The target was a mannose-6-phosphate isomerase-like protein of the cupin superfamily, from Roseateles.

Target sequence: MLIVNHAVLPVELHRGWHSQCVAGPNLGCAGFEVRLIELDAWASSDVRVHAAERVLLVQAGSGKQRLDGEPQEFHAPCTLHVPARARHQLCNCGATPLRVVEISAPSCAAPAPCCD

Starting binder, an 86-residue minibinder: GRVYPIDDQTYIIDFRRNENGYEVYISTVDRPDDPVVYDAYEEDEDYLVFDADGYRIRLYRDGRAEIYDRNGRLVLRLRPDGTVEQ

In silico complex, binder last:
């Protein structure tokens, strides 16, 4: 059984939010990827387009997501489904951190030819 | 998509036309399926312009790129092969 301490894992820092991969191929999990995402009070993520669908488990806080520009309000606890190839943004509309667990198909490094 | 090795990261930049201009997609080689999307417009039929993280970026048809800070100063110029031009 593999136990991964989050404190030793890299954190991706952005303006007003951060994310951390806690499961995925680089950590020995081949079947899916799990990321912890936290937005500071009043912060918004960038707009991203994912090749695969994602499931977001909102653990704490409130806000809205924008799917192809259309806002949808949410309050923890809830589950959000992000369709493949939709433009997606999370917005924290509150004074406390917005905490989300993101689950998706695994992300791979850029494709490379098979070894000969 | 064009590849730009900047510092410790290698970026992949692609774009698509939409009804209002262009969309620019920026990802990294370690996460190619998770691009950030910026809305861009074409200026003088020569380059695309968009804003990212407080910078203004020009992407030329030949693959050159220019990055301007919020004061309009050129802070980085990239050759078509992605290498830095001082």
């Amino acid at each position: 059984m593999l136990i991964v301490n989050h404190a030793v894992l890299p954190v991706e820092l952005h303006r007003g939010w951060h994310s951390q991969c806690v499961a995925g191929p680089n950590l020995g999990c081949a079947g899916f990827e799990v990321r912890l995402i936290e937005l500071d009070a009043w912060a918004s993520s960038d707009v991203r387009v994912h090749a695969a669908e994602r499931v977001l488990l909102v653990q704490a806080g409130s806000g809205k997501q924008r799917l192809d520009g259309e806002p949808q309000e949410f309050h923890a606890p809830c589950t959000l489904h992000v369709p493949a190839r939709a433009r997606h943004q999370l917005c924290n509309c509150g004074a406390t951190p917005l905490r989300v667990v993101e689950i998706s198909a695994p992300s791979c490094a850029a494709p490379a030819p098979c070894c000969d | 998509g064009r590849v730009y090795p900047i510092d410790d990261q290698t970026y992949i930049i692609d774009f698509r036309r939409n009804e209002n201009g262009y969309e620019v997609y920026i990802s990294t080689v370690d996460r190619p399926d998770d691009p950030v999307v910026y809305d861009a417009y074409e200026e003088d039929e020569d380059y695309l312009v968009f804003d990212a993280d407080g910078y203004r970026i020009r992407l030329y048809r030949d693959g050159r790129a220019e990055i301007y800070d919020r004061n309009g100063r050129l802070v980085l110029r990239l050759r078509p092969d992605g290498t830095v031009e001082q």

The site on the target took in strand residues E12, L13, H14, W17, E33, R35, R48, V49 and H50, and loop residues R15, D46, V47, A51, R85, R87, S107 and C108. Every structure, gain and loss described here was computed, and none was measured. The starting binder, which served as the first lead, could not be placed on the target with confidence.

## Variant 1: D39H

Following D39H, the binder was predicted to bind more weakly than the starting design. The substitution replaced an acid on the binder's fourth strand with a mostly neutral ring. Neither version had a reliable pose, so contacts could not explain the drop.

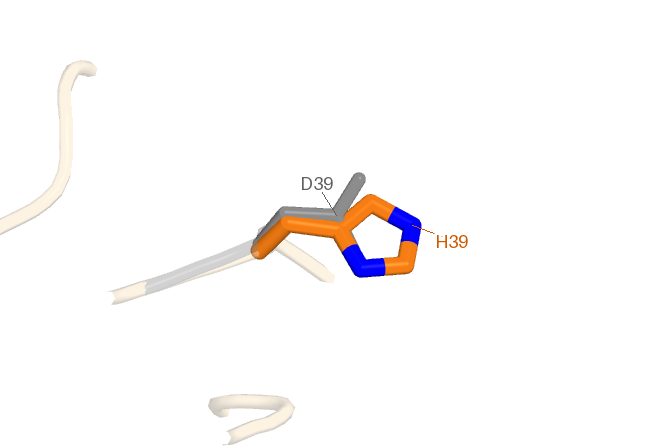
D39H, with the earlier binder overlaid on the variant's pose and no target residue near enough to draw; close-ups show old side chains in gray, new ones in orange and target residues in blue. Here and below, any dashes link polar atoms that lie close in one sampled model; some don't hold up in repeat predictions, and the text doesn't count them.

## Variant 2: P35V+V37A+D53L

With P35V+V37A+D53L, the modelled grip on the target was worse. Two substitutions lay on strand 4, and the third made a loop acid hydrophobic. Removing proline frees a backbone NH for hydrogen bonding, but this combination still gave no dependable pose.

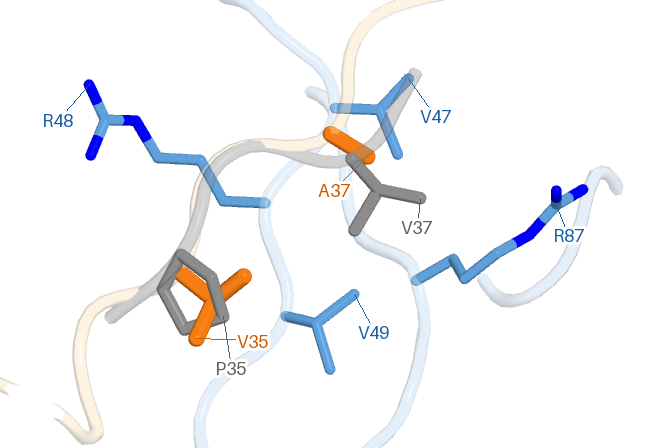
P35V and V37A, with target V47, R48, V49 and R87.

## Variant 3: E23T+Y25V+V36E

E23T+Y25V+V36E reduced predicted binding relative to the current lead. It trimmed an acid and an aromatic ring from strand 3 and added an acid to strand 4. The placement stayed uncertain, no one substitution could be blamed, and the starting design remained the lead.

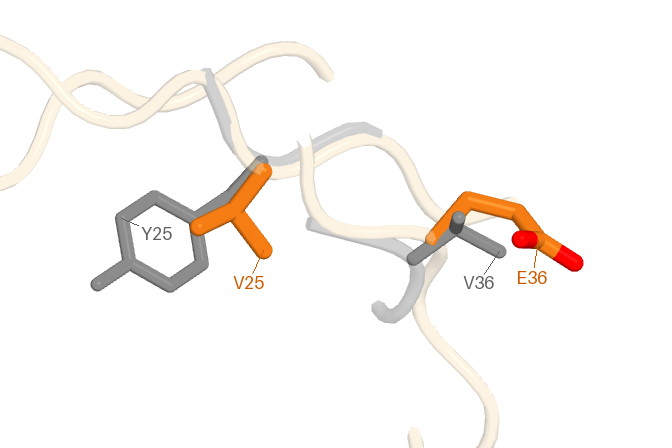
V36E and Y25V, with the earlier binder overlaid on the variant's pose and no target residue in drawing range.

## Variant 4: D33N+P35W+V36A

D33N+P35W+V36A was a computed improvement on the current lead, and the binder now had a well-defined pose. Its loop residue N33 made backbone-to-backbone hydrogen bonds with target A51 and S107 and rested against both. On strand 4, W35 paired its backbone with target V49 and laid its ring against V49 and A51, while A36 touched target D46.

The unchanged binder residue V37 also paired backbones with target V47, so strand 4 ran along the target much like an added strand of a sheet. Tryptophan supplies the NH that proline lacks and a broad surface for covering small hydrophobic residues. That may have helped, but the gain belonged to the three substitutions together. All were carried forward.

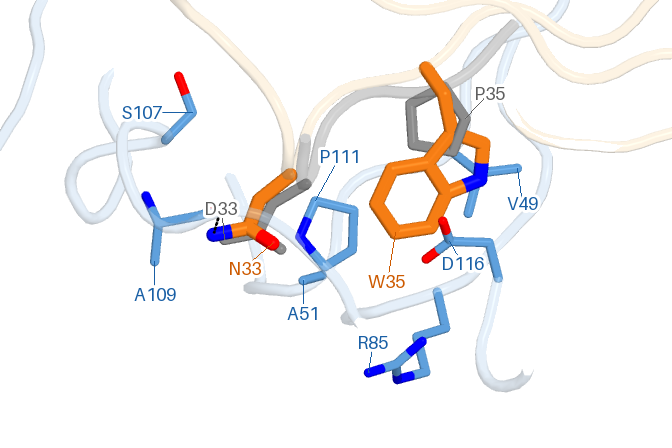
D33N and P35W, with target V49, A51, R85, S107, A109, P111 and D116.

## Variant 5: D34H

For D34H, the predicted verdict was a large loss. In the current lead, D34 on strand 4 formed a salt bridge with target R48 and leaned on H50. Histidine cannot offer arginine a negative charge, which probably explains why the variant had no reliable pose.

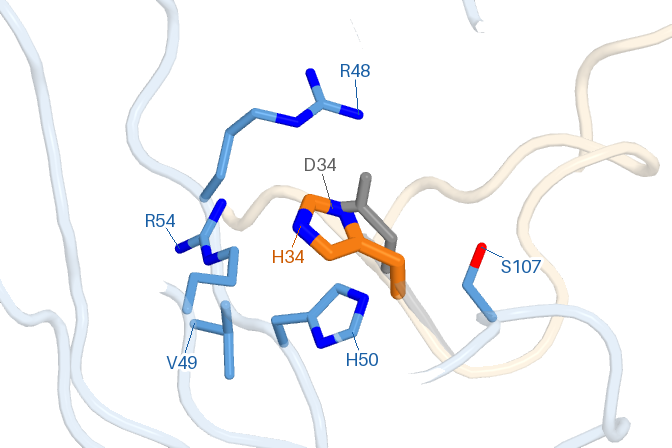
D34H overlaid on the earlier design's pose, with target R48, V49, H50, R54 and S107.

## Variant 6: D53Y

Carrying D53Y, the binder was expected to bind about as well as the current lead. The loop aspartate had only grazed target L13, H14 and R15, and the tyrosine only grazed R48. Binder P32 also lost its contact with target S107. One marginal set of contacts seemed to have been traded for another, and D53 was retained.

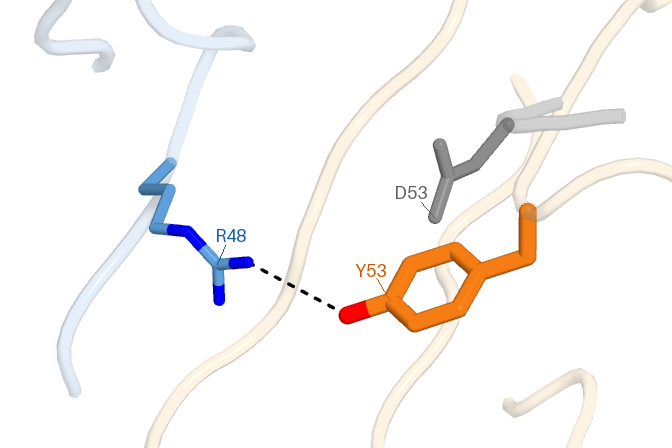
D53Y and target R48, with the earlier binder overlaid on the variant's pose.

## Variant 7: D53E

Following D53E, predicted binding was much weaker, and the pose became uncertain. Glutamate keeps the charge of aspartate and extends it by one carbon. The faint contacts of D53 with target L13, H14 and R15 did not explain so large a loss, and bulk alone was an unlikely cause, since tyrosine had been tolerated.

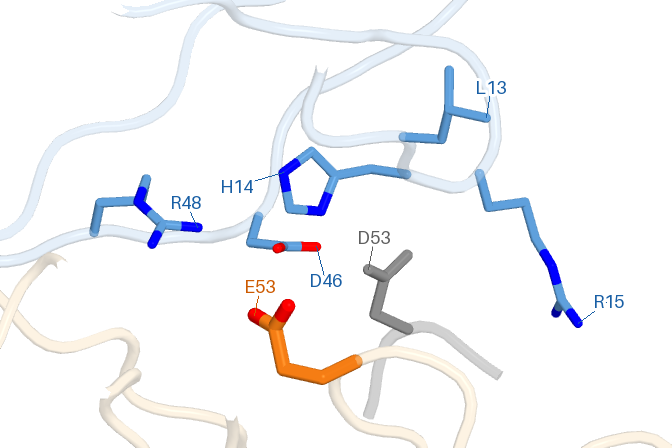
D53E overlaid on the earlier design's pose, with target L13, H14, R15, D46 and R48.

## Variant 8: R31H+D34I+V37W

With R31H+D34I+V37W, the computed grip was far worse. Binder R31, in the loop before strand 4, had formed a salt bridge with target E12 and packed against R35 and S107, despite lying near the positive charges of R35 and R48. D34 had bridged to target R48, and V37 had paired with V47 and touched V49.

The variant removed both salt-bridging side chains, put a large ring in the paired strand and no longer docked convincingly. Any of the three changes could have contributed.

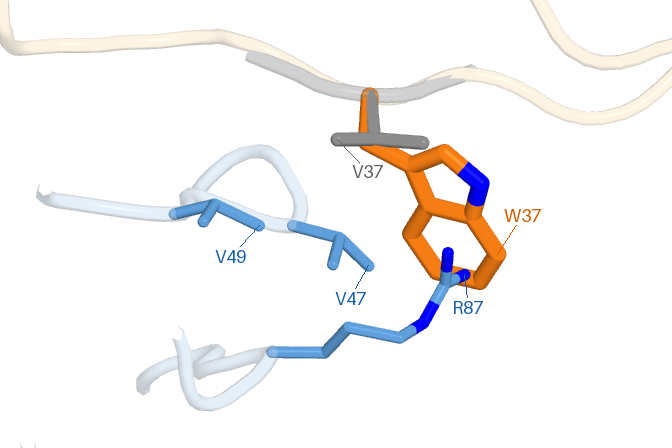
V37W overlaid on the earlier design's pose, with target V47, V49 and R87.

## Variant 9: N33V

N33V sharply reduced predicted binding and left no trustworthy pose. N33 had bonded to target A51 and S107 through its backbone, which valine could in principle also do. However, asparagine readily adopts turn conformations that a β-branched residue disfavors, so the loop may have needed its shape or its polarity.

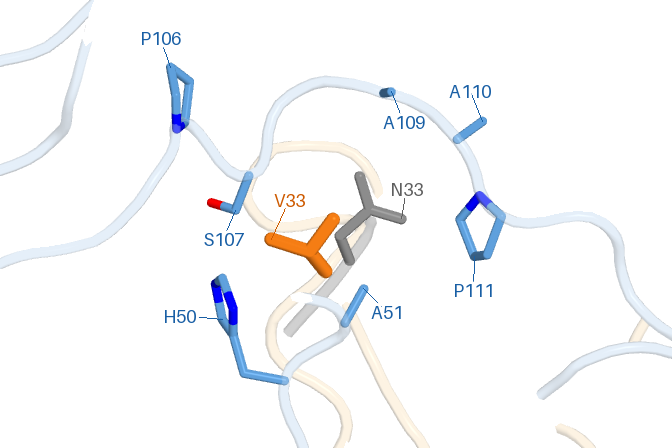
N33V overlaid on the earlier design's pose, with target H50, A51, P106, S107, A109, A110 and P111.

## Variant 10: A36D

A36D was a large computed regression from the current lead. The methyl group of A36 had sat against target D46. Aspartate would bring a second negative charge to that spot and is also a poor strand former, either of which could explain why the binder could no longer be placed reliably.

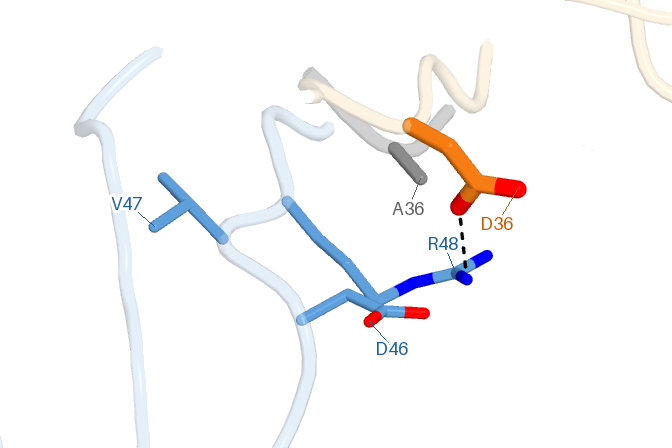
A36D, with target D46, V47 and R48.

## Variant 11: A36Y

The prediction for A36Y was a heavy loss, with no well-defined pose. Tyrosine is uncharged and suits strands, so the explanations offered for aspartate did not apply. Limited room beside target D46, where alanine had fitted, could account for both results.

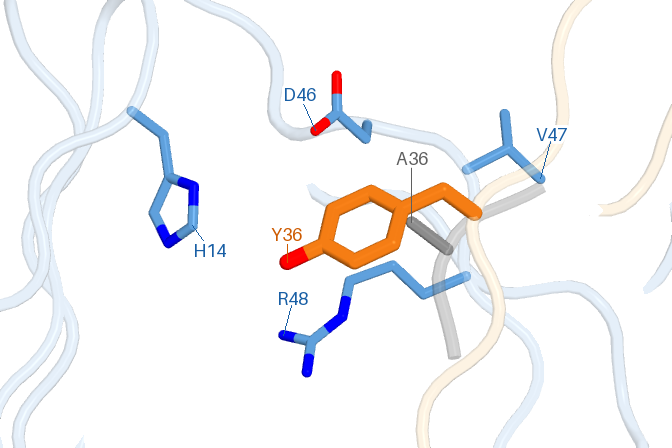
A36Y, with target H14, D46, V47 and R48.

## Variant 12: N33P

Carrying N33P, the binder was predicted to be far weaker than the current lead, and its placement was uncertain. Proline has no backbone NH and locks the chain's local angle, a poor match for a residue that had bonded to the backbones of target A51 and S107. As with valine, the loop may have been unable to take the required shape.

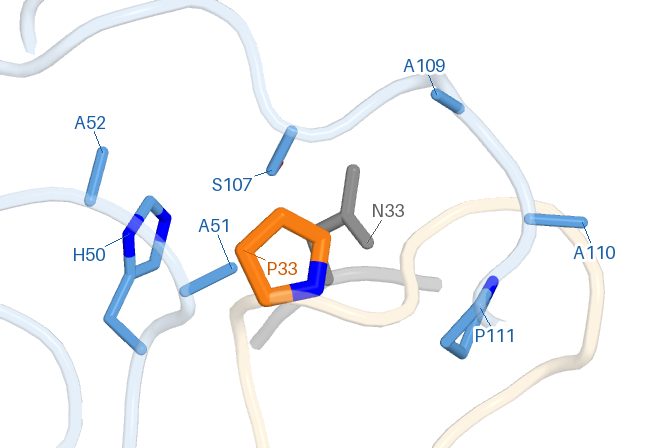
N33P overlaid on the earlier design's pose, with target H50, A51, A52, S107, A109, A110 and P111.

## Variant 13: V24I

Following V24I, the binder was predicted to bind much more strongly. Neither valine nor isoleucine at this strand 3 position kept a steady contact with the target. Elsewhere, binder P32 left target S107 and binder R16 came near the like charge of target R87, neither of which explained the gain.

The extra carbon may have improved the binder's own packing and so steadied the binding strand, though this was only an inference. V24I joined the current lead.

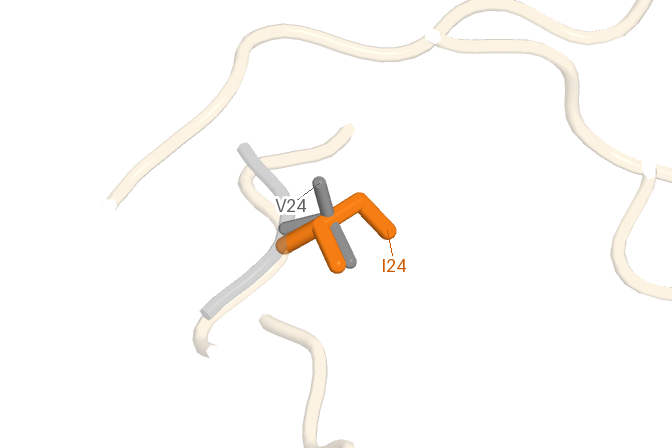
V24I, with no target residue close enough to be drawn.

## Variant 14: Y38I

With Y38I, the modelled grip was much worse. Y38 on strand 4 had hydrogen-bonded to target D46 and packed against it, whereas isoleucine, shorter and without a hydroxyl, made no lasting target contact. Binder D53 also lost the hydrogen bond and packing it had by then with target H14, and binder R16 moved away from R87. The tyrosine therefore appeared to support contacts beyond its own.

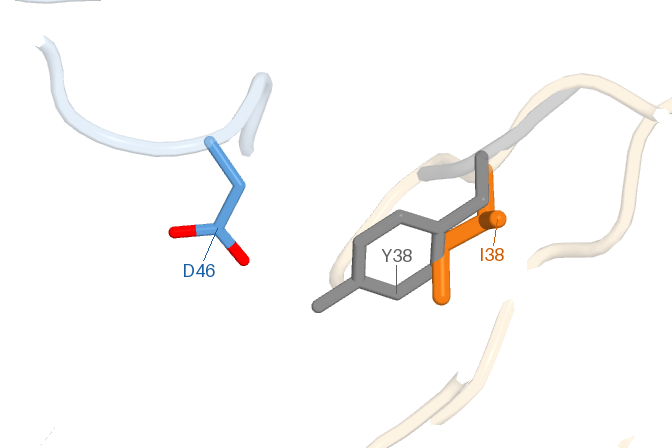
Y38I, with target D46.

## Variant 15: D30E+N33L+D34E

D30E+N33L+D34E greatly reduced predicted binding, and no dependable pose remained. Binder D30, in the loop, had merely brushed target S107. In the current lead, N33 paired backbones with target A51, hydrogen-bonded to the backbone of A109 and packed against A51, S107 and A110. D34 held its salt bridge to R48 and a hydrogen bond to H50.

Leucine lacks the polar amide of asparagine, and glutamate may overshoot partners that aspartate reaches. The separate effects could not be resolved.

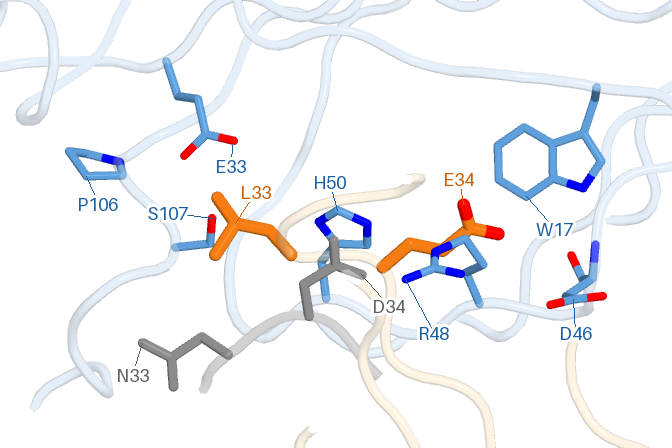
N33L and D34E overlaid on the earlier design's pose, with target W17, E33, D46, R48, H50, P106 and S107.

## Variant 16: A36V

A36V, which restored the starting residue, was a large predicted regression from the current lead. Alanine had only skimmed target D46, V47 and R48, while valine pressed against D46 and R48. Binder D34 lost its salt bridge to R48, W35 lost contact with target H50, and binder R16 drew away from R87.

More contact at position 36 thus came at the expense of its neighbors, probably because the branched side chain crowded R48. This also suggested that V36A had contributed to the gain in variant 4.

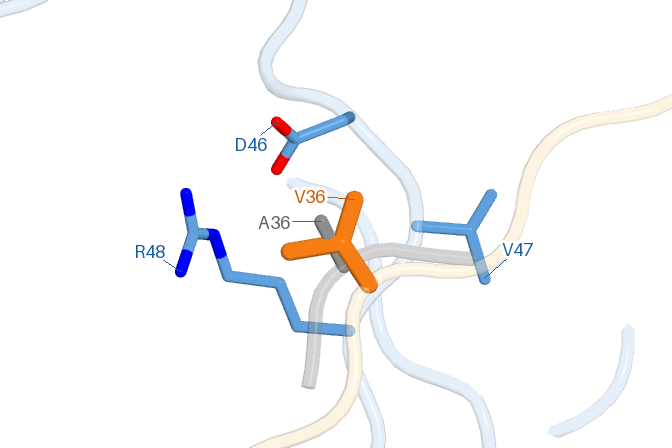
A36V, with target D46, V47 and R48.

## Variant 17: R31Q+P32L+V37W

The computed verdict on R31Q+P32L+V37W was a large loss, with the pose again in doubt. Glutamine removed the charge that binder R31 had paired with target E12. Leucine replaced a rigid loop proline that had rested on target C108, and tryptophan replaced a valine that had fitted against target V47 and V49. V37W had also been part of variant 8, but both times R31 changed too, so its own effect remained unknown.

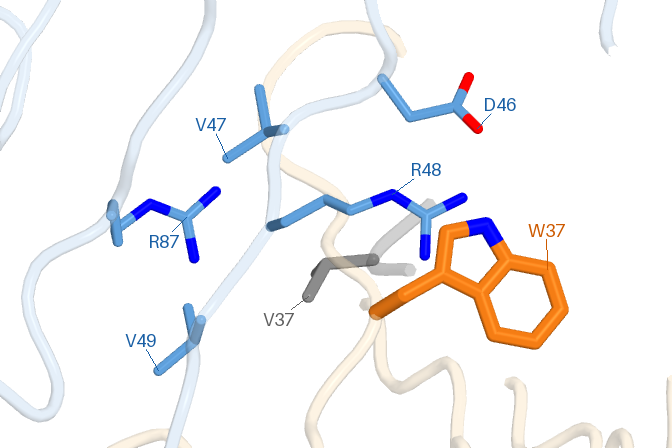
V37W, with target D46, V47, R48, V49 and R87.

## Variant 18: A36S

Carrying A36S, the binder was expected to be weaker than the current lead, though the drop was smaller than with aspartate, tyrosine or valine. Serine made hydrogen bonds to target D46 and R48, which alanine had hardly touched. Those bonds may not have repaid the cost of taking a hydroxyl out of water. The milder loss from a small residue fitted the idea of a cramped position.

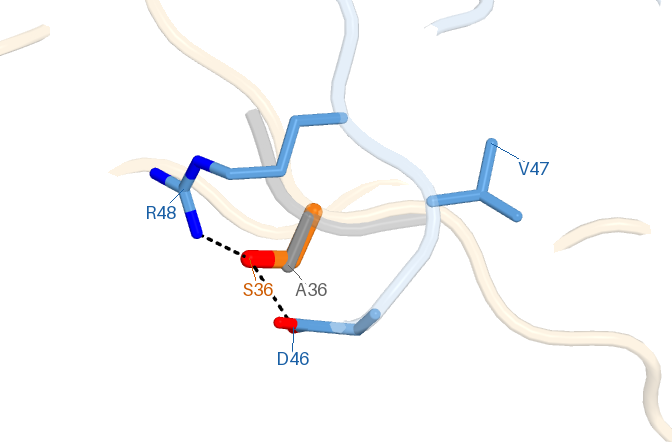
A36S, with target D46, V47 and R48.

## Variant 19: Y25W

Following Y25W, predicted binding was stronger. The tyrosine on strand 3 had made only glancing contact with target R87, whereas tryptophan packed against target V49, next to binder W35. The larger ring probably covered that hydrophobic side chain more fully. Binder R16 also moved away from the like charge of R87, which may have helped, although the same shift had accompanied losses in variants 14 and 16. Y25W was kept.

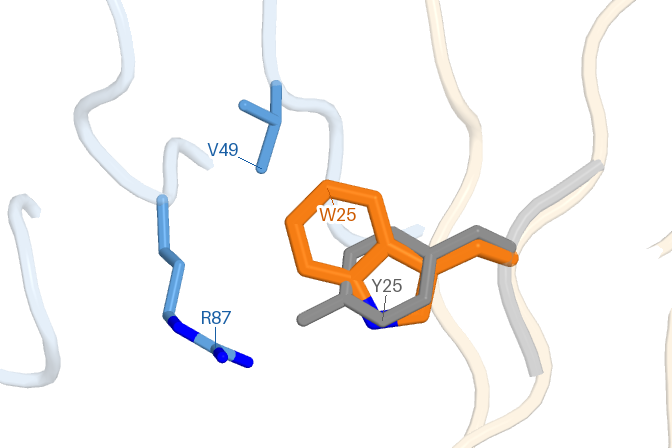
Y25W, with target V49 and R87.

## The final design

The best design overall was variant 19, which carried V24I+Y25W+D33N+P35W+V36A. It had a confidently modelled interface and was predicted to bind far better than the start.

Final sequence: GRVYPIDDQTYIIDFRRNENGYEIWISTVDRPNDWAVYDAYEEDEDYLVFDADGYRIRLYRDGRAEIYDRNGRLVLRLRPDGTVEQ

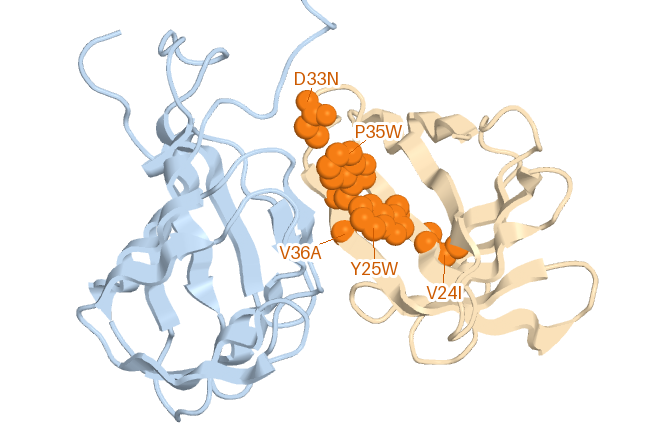
The whole final complex, with the target in pale blue, the binder in pale orange and the side chains that differ from the start as orange spheres.

## What the target wants

The predictions favored a binder strand and its preceding loop laid along target V47 to A51, with backbone hydrogen bonds from binder N33, W35 and V37 to A51, V49 and V47. They favored large aromatics at binder positions 25 and 35 over target V49, and isoleucine at position 24, away from the interface.

Polar contacts surrounded this core. The models favored aspartate at binder position 34 for target R48 and H50, and tyrosine at 38 for target D46. Binder R31 and E23 formed salt bridges with target E12 and R87, although neither was tested alone. Binder D53 bonded to target H14 and the backbone of R15, but tyrosine had been tolerated there in an earlier lead.

The predictions argued against anything larger than alanine at position 36, even when it added contacts, and against valine or proline in place of N33. They also disfavored giving up the acid at 34 or the tyrosine at 38, and lengthening D53 to glutamate.